# Fitting a minibinder to the edge and face of the Cas2 sheet

A cysteine lies among the leucines of a β-sheet in the target, the CRISPR-associated endoribonuclease Cas2 from Bacillota. A 63-residue minibinder meets this sheet with a short strand and two helices.

Target sequence: MSGKMKYYLVCYDIREPKRWKKCFRLMKGYGERIQYSVFQCYLSERAMAQLRWELAKILSKEDSLLIAPIYAPDQNKIIQWNMSAEWSPDRERFKTL

Starting binder: DIEIWPPSPRLEEMAERFYRTVRRRLAELERRGLSGSAAYAFARALAATLREAIRELRRRRRQ

Here is the predicted structure of the unmutated complex.
């Protein structure tokens, strides 16, 4: 198993507020939040496996989790997409002032 | 390999809303002439991933 880094999308739907908060704190150590309960992670397969194990300890049967690899070109590894800062359609309008 | 811990209508809705947000960003980058940028390439990959995830969420709900 190579140590190559991959991008992952991690989305969770956690019903109980204390578990939600635990998951949020965990995810901040593994990736960047893009939206409410949606993270982008740049991790090796080993690190992703560790994250899965830690998530399993927090989540209950009523919770939902989606993990999907994002197959982006490796040359994008330096560019982080800050979705919360980049999603405003009016952002460039303010800069021209 | 998409992993889904039992699908839910809320998770599906979250994925769909996020997909629309990514599609809007793609359109914005296109209007700015940035279709050759790294940001655009990543957004396209993210949109493709979300499309497949939504398809899988819907498929599992119907089972």
């Amino acid at each position: 198993m190579s140590g190559k880094m991959k991008y992952y999308l991690v989305c969770y739907d956690i019903r109980e507020p204390k578990r939600w908060k635990k998951c949020f704190r965990l995810m901040k150590g593994y990736g960047e939040r893009i939206q409410y309960s949606v993270f982008q992670c740049y991790l090796s397969e080993r690190a992703m496996a560790q994250l899965r194990w830690e998530l399993a300890k927090i989540l209950s049967k009523e919770d939902s989790l989606l993990i999907a690899p994002i197959y982006a070109p490796d040359q994008n590894k330096i560019i982080q997409w800050n979705m919360s800062a980049e999603w405003s359609p009016d952002r460039e309008r303010f800069k021209t002032l | 390999d998409i992993e889904i811990w039992p699908p839910s209508p809320r998770l599906e809705e979250m994925a769909e809303r996020f997909y629309r947000t990514v599609r809007r960003r793609l359109a914005e980058l296109e209007r700015r002439g940035l279709s050759g940028s790294a940001a655009y390439a990543f957004a396209r990959a993210l949109a493709a991933t979300l499309r497949e995830a939504i398809r899988e969420l819907r498929r599992r709900r119907r089972q």

All structures and binding effects described here are computed, and none comes from an experiment. Each variant is made from, and compared with, the template, meaning the best design so far.

## The helices over the sheet

Binder Leu46, in the second helix, rests on target Leu9. What follows from changing Leu46 to Phe? Computed binding stays about level, and the template stands. The ring keeps Leu9 and also reaches target Ile34, Gln40, Ile70 and Trp81, so wider contact need not bring a gain.

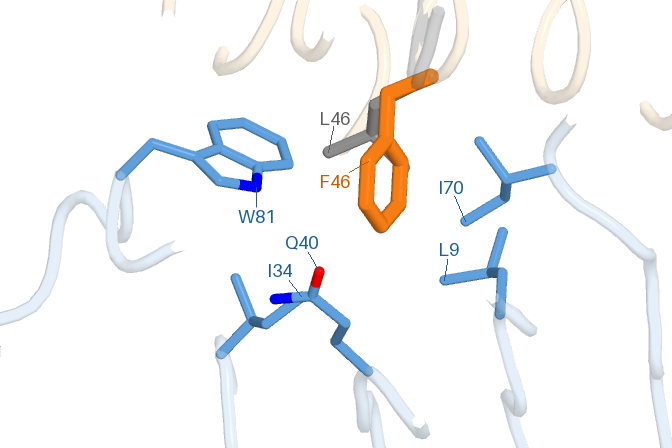
Leu46 to Phe, with the old side chain in gray, the new one in orange, and target Leu9, Ile34, Gln40, Ile70 and Trp81 in blue. Each close-up shows one of several predicted models, with close polar atoms joined by dashes; the text goes by what most predictions agree on, which may be fewer bonds.

One turn along, binder Leu50 also touches target Leu9. Does Leu50 to Ile matter? The change is predicted to be harmless, but is not kept. Ile only grazes Leu9, and binder Thr49 loses its hydrogen bond to the target's Pro69 backbone, apparently at little cost.

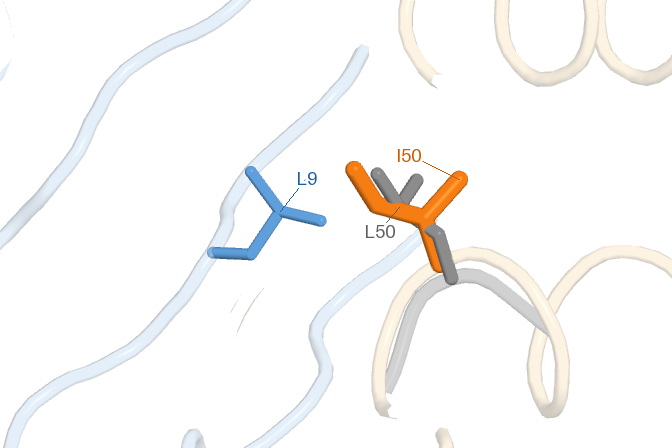
Leu50 to Ile beside target Leu9.

In the first helix, binder Leu11 nestles against target Cys11, Ser64, Leu65 and Leu66. How does Leu11 to Tyr fare? Predicted affinity is far lower. No reliable bound structure emerges, but a large ring with a polar tip probably cannot fit this niche.

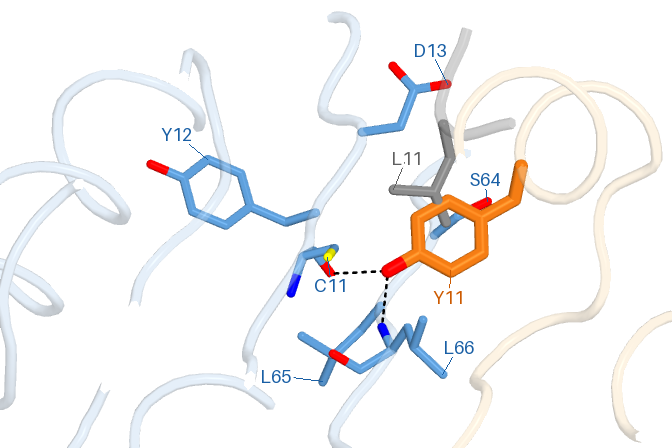
Leu11 to Tyr among target Cys11, Ser64, Leu65 and Leu66.

## The loop, the helices and the edge strand

The binder's loop residue Ser8 hydrogen-bonds to target Asp13 and Ser64. What does Ser8 to Ala do? It is predicted to impair binding. Ala hardly reaches either partner, and the missing hydroxyl is the likely cause.

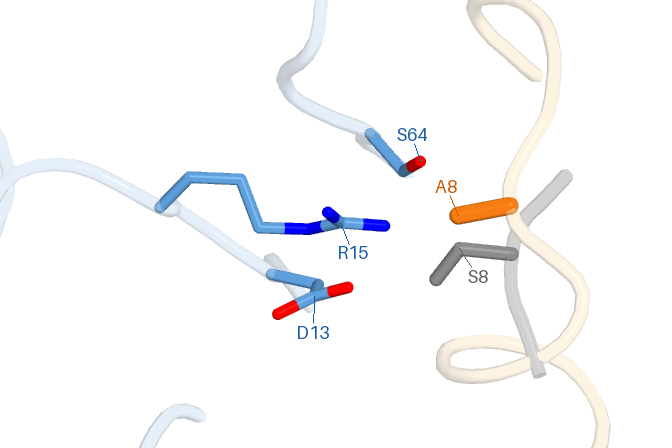
Ser8 to Ala near target Asp13, Arg15 and Ser64.

On the binder's helices, Phe18 lies against target Ile34, Gln35 and Val38, Arg32 brushes target Glu92, and Ala53 meets target Leu66. What if Phe18 to Tyr, Arg32 to Glu and Ala53 to Ser come together? Predicted affinity is essentially unchanged, and none is adopted. Tyr keeps Gln35 and Val38, Glu finds no lasting partner, and Ser still meets Leu66. The added hydroxyls seem tolerable.

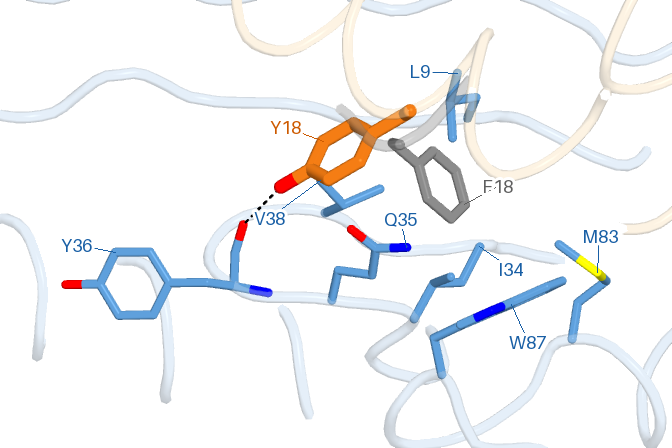
Phe18 to Tyr with target residues including Ile34, Gln35 and Val38.

In the binder's strand, Glu3 lies against target Arg52 and Ile67, with a salt bridge to the former and a backbone hydrogen bond to the latter. What happens when Glu3 to Asp joins Phe18 to Tyr and Ala53 to Arg, at the helical sites just described? Computed binding goes down sharply, and the binder cannot be placed with confidence. Arg may crowd target Leu66, though no single change can be blamed.

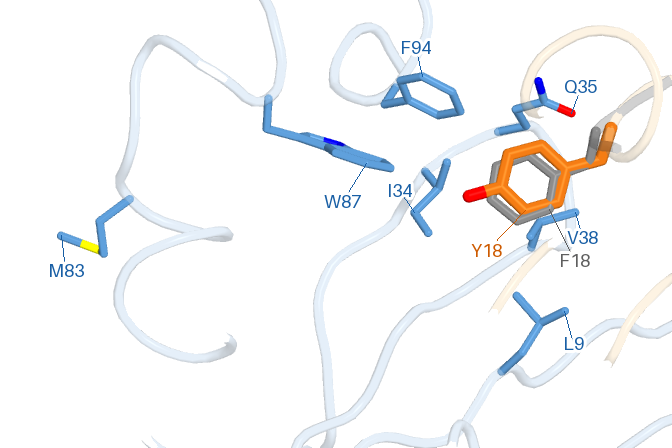
Phe18 to Tyr near target Leu9, Ile34, Gln35 and Val38.

What about Glu3 to Tyr alone, which removes the charge facing target Arg52? The predicted effect is neutral, so Glu stays. Tyr leans on target Arg52, Leu65 and Ile67 and preserves the backbone bond, while binder Trp5 and Ala45 lose some packing. The salt bridge appears replaceable.

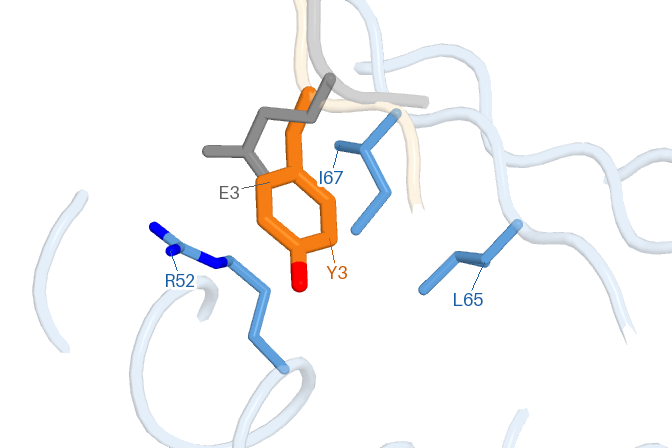
Glu3 to Tyr beside target Arg52, Leu65 and Ile67.

Binder Thr49, in the second helix, touches target Ala68 and Ile70 and hydrogen-bonds to the Pro69 backbone. How does Thr49 to Leu compare? It is predicted to diminish binding. Leu keeps the packing and adds target Leu9, but cannot form the bond. Since Leu50 to Ile loses that bond without penalty, the larger side chain may also be responsible.

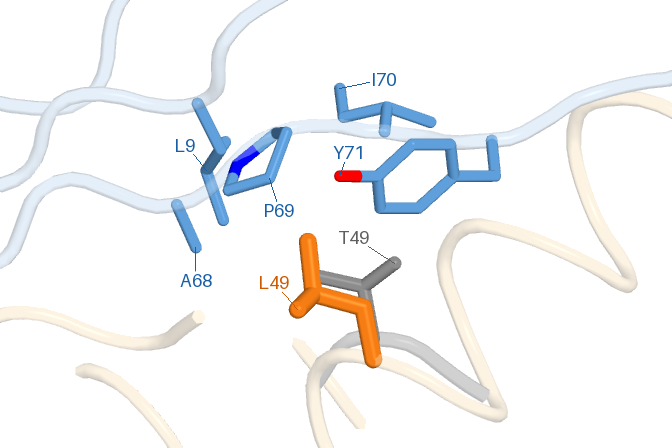
Thr49 to Leu with target Leu9, Ala68, Pro69 and Ile70.

Does Glu3 to Gln, which offers target Arg52 an amide in place of a carboxylate, make a difference? Computed binding hardly moves, and the template is retained. Gln still touches Arg52 and pairs with the target's Ile67 backbone, again suggesting that charge is optional here.

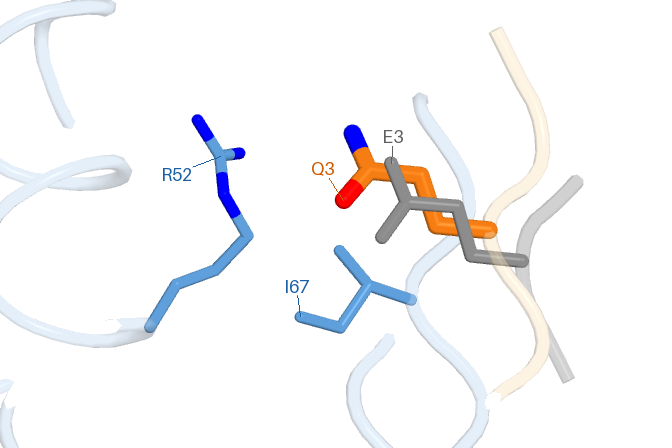
Glu3 to Gln beside target Arg52 and Ile67.

How does the niche formed by target Cys11 and Ser64 through Leu66 respond to Leu11 to His? The change is predicted to be very harmful, leaving no trustworthy model of the complex. His is smaller than Tyr, so flat shape or polarity may matter as well as size.

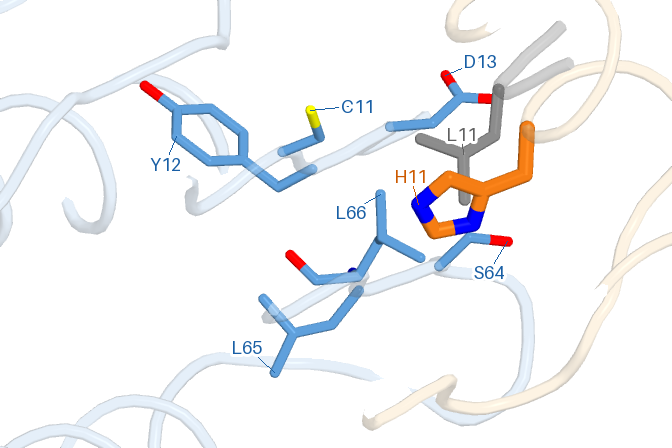
Leu11 to His among target Cys11, Ser64, Leu65 and Leu66.

Binder Trp5, in the strand, both touches target Leu65 and pairs with its backbone. What comes of Trp5 to Ile? It is predicted to improve binding, and this variant becomes the template. Ile keeps the backbone bond but loses the packing, so contacts do not explain the gain. Its β-branched side chain may favor the extended shape that strand pairing requires.

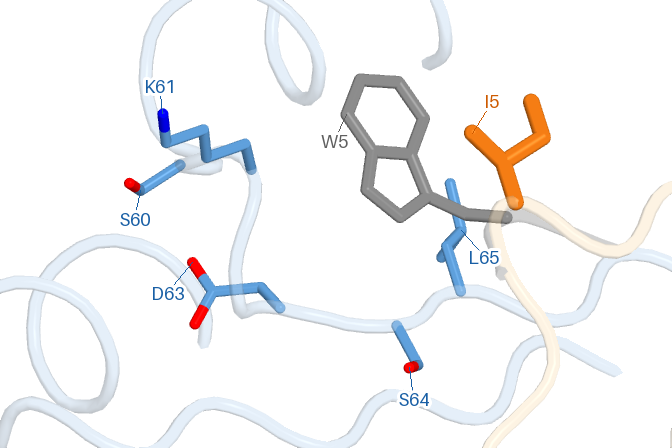
Trp5 to Ile near target Lys61, Asp63, Ser64 and Leu65.

## The target's loops

In the second helix, binder Ala45 sits against target Ala72. What is the effect of Ala45 to Trp? Predicted affinity is much lower. Trp spreads over target Tyr71, Ala72 and Pro73, while binder Phe42 loses Ala72, binder Thr49 loses its hydrogen bond, and contacts along the strand shift. The bulky ring probably displaces the helix.

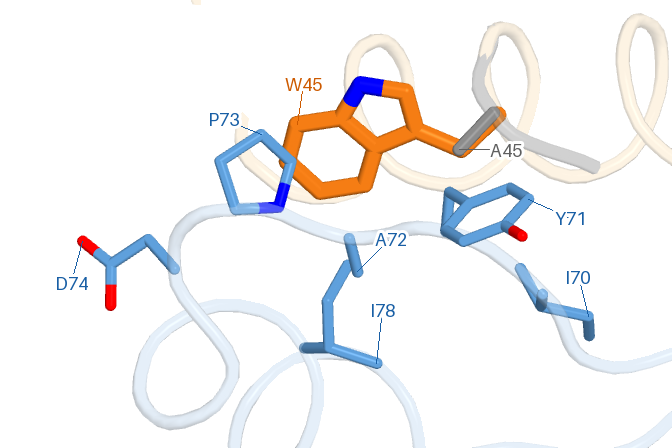
Ala45 to Trp against target Tyr71, Ala72 and Pro73.

The backbone of binder Pro6, just past the strand, hydrogen-bonds to target Ser64. In the binder's helices, Thr21 bonds to target Gln35 and Ala39 has no regular partner. How do Pro6 to Asn, Thr21 to Asp and Ala39 to Arg fare together? Computed binding goes up, and all three enter the template.

Asn keeps the Ser64 bond and adds hydrogen bonds to the target backbone at Lys61, Glu62 and Asp63. Asp holds Gln35, and Arg bonds to the target's Gln80 backbone and touches its Trp87, although binder Ser8 loses its bond to target Asp13. The new polar links plausibly help, but the credit cannot be divided.

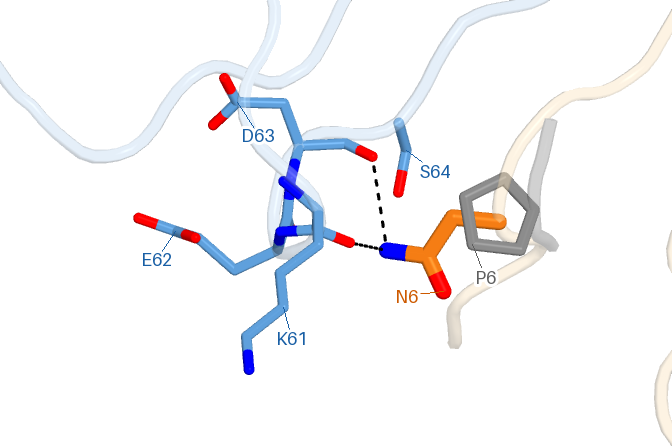
Pro6 to Asn beside target Lys61, Glu62, Asp63 and Ser64.

## The paired strands and the neighboring face

In this template, binder Glu3 still forms a salt bridge with target Arg52 and pairs with target Ile67. What does Glu3 to Met bring? Predicted affinity is about the same, and Glu remains. Met lies along both residues with the backbone bond intact, so packing may stand in for charge.

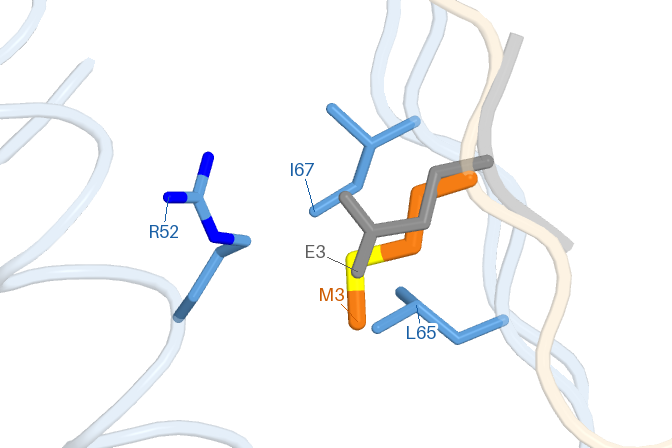
Glu3 to Met beside target Arg52, Leu65 and Ile67.

Binder Ile4, in the strand, touches target Leu66. Binder Arg25, in the first helix, lies on target Trp81 and Trp87, while the binder's loop residue Leu34 makes no stable contact. What results from Ile4 to Leu, Arg25 to Glu and Leu34 to Glu? The set is predicted to be harmless but is not carried forward. Leu4 keeps Leu66, Glu25 keeps only Trp81, and Glu34 stays free. Binder Ser8 regains target Asp13, so small effects may cancel.

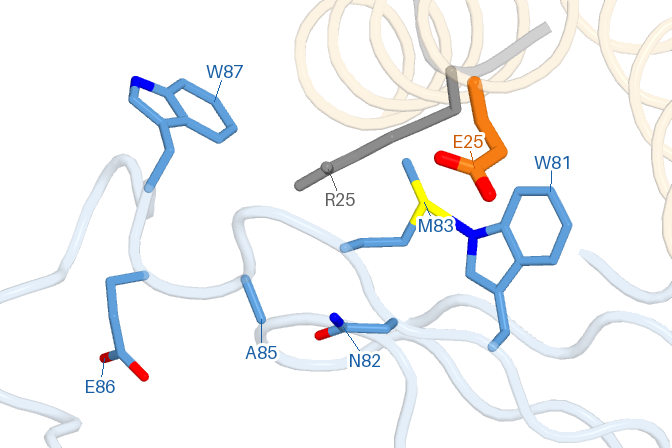
Arg25 to Glu near target Trp81, Glu86 and Trp87.

Binder Ile5 pairs with and touches target Leu65, binder Asn6 bonds to target Lys61 through Ser64, and binder Ala53 meets target Leu66. What of Ile5 to Leu, Asn6 to Ser and Ala53 to Leu? Together they are predicted to diminish binding greatly. Leu5 retains only the backbone bond, and Ser6 loses target Glu62 and Asp63. Leu53 still touches Leu66, but binder Thr49 slips off target Ala68. Despite new contacts elsewhere, weaker strand preference, lost bonds or crowding could each contribute.

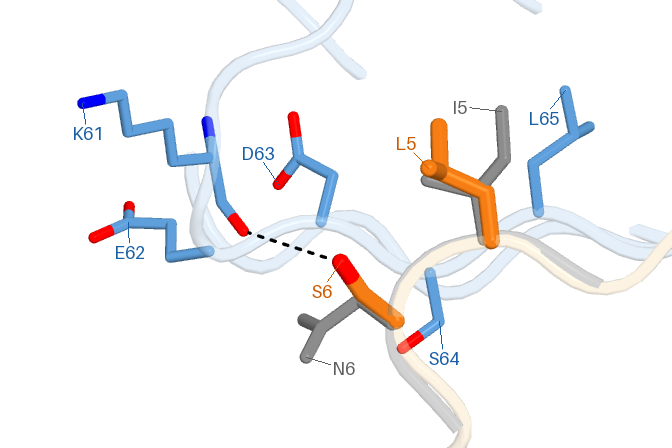
Asn6 to Ser and Ile5 to Leu along target Lys61 through Leu65.

Binder Phe18, in the first helix, now contacts target Ile34, Gln35, Val38 and Met83. What does Phe18 to Leu do? It is predicted to boost binding and joins the template. Leu keeps Ile34 and Gln35 and trades the others for target Leu9, while binder Met14 gains target Ser37. The smaller side chain may let the helix settle more snugly.

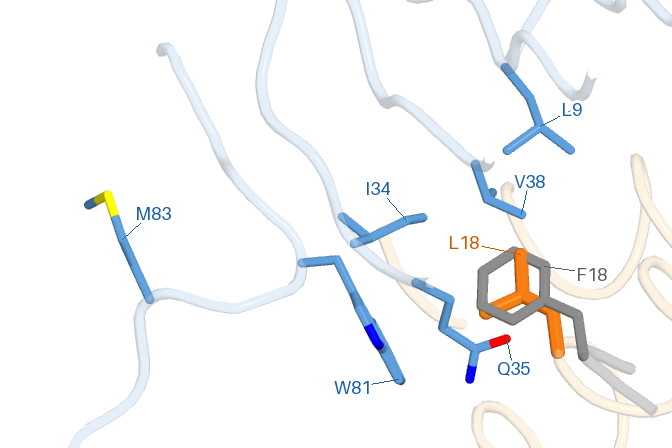
Phe18 to Leu among target Leu9, Ile34, Gln35, Val38 and Met83.

## The whole interface

The best design carries Trp5 to Ile, Pro6 to Asn, Phe18 to Leu, Thr21 to Asp and Ala39 to Arg. Its predicted affinity is far higher than that of the starting binder, and its interface is modelled with confidence.

Final binder: DIEIINPSPRLEEMAERLYRDVRRRLAELERRGLSGSARYAFARALAATLREAIRELRRRRRQ

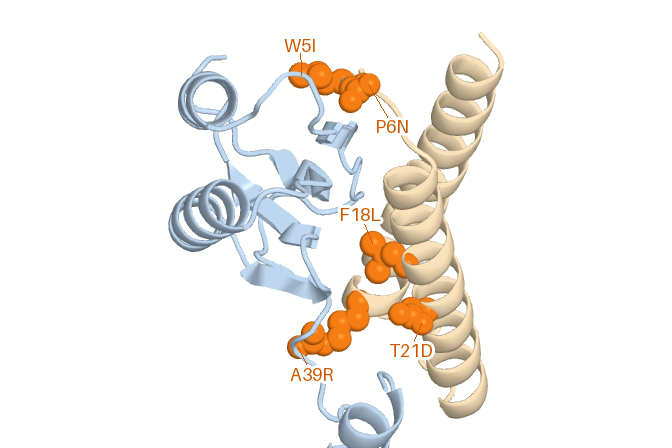
The final complex, with the target in pale blue, the binder in pale orange and the changed side chains as orange spheres.

The predictions favor a binder strand that pairs with the target backbone at Leu65 and Ile67, with Ile preferred to Trp at binder position 5. Position 3 accepts Glu, Gln, Met or Tyr. In the binder's following loop, they favor side chains that form hydrogen bonds: Ser8, and probably Asn6, whose benefit appears only alongside Asp21 and Arg39.

Over the sheet, the predictions favor aliphatic packing, with binder Leu11 by target Cys11 and binder Leu18 by target Leu9 and Ile34. Binder positions 46 and 50 tolerate the hydrophobic alternatives tried. Elsewhere on the binder's second helix, compact residues do best: Ala45, Thr49 and, less certainly, Ala or Ser at 53. The changes to avoid are polar rings at 11, loss of the hydroxyl at 8, and extra bulk at 45, 49 and perhaps 53.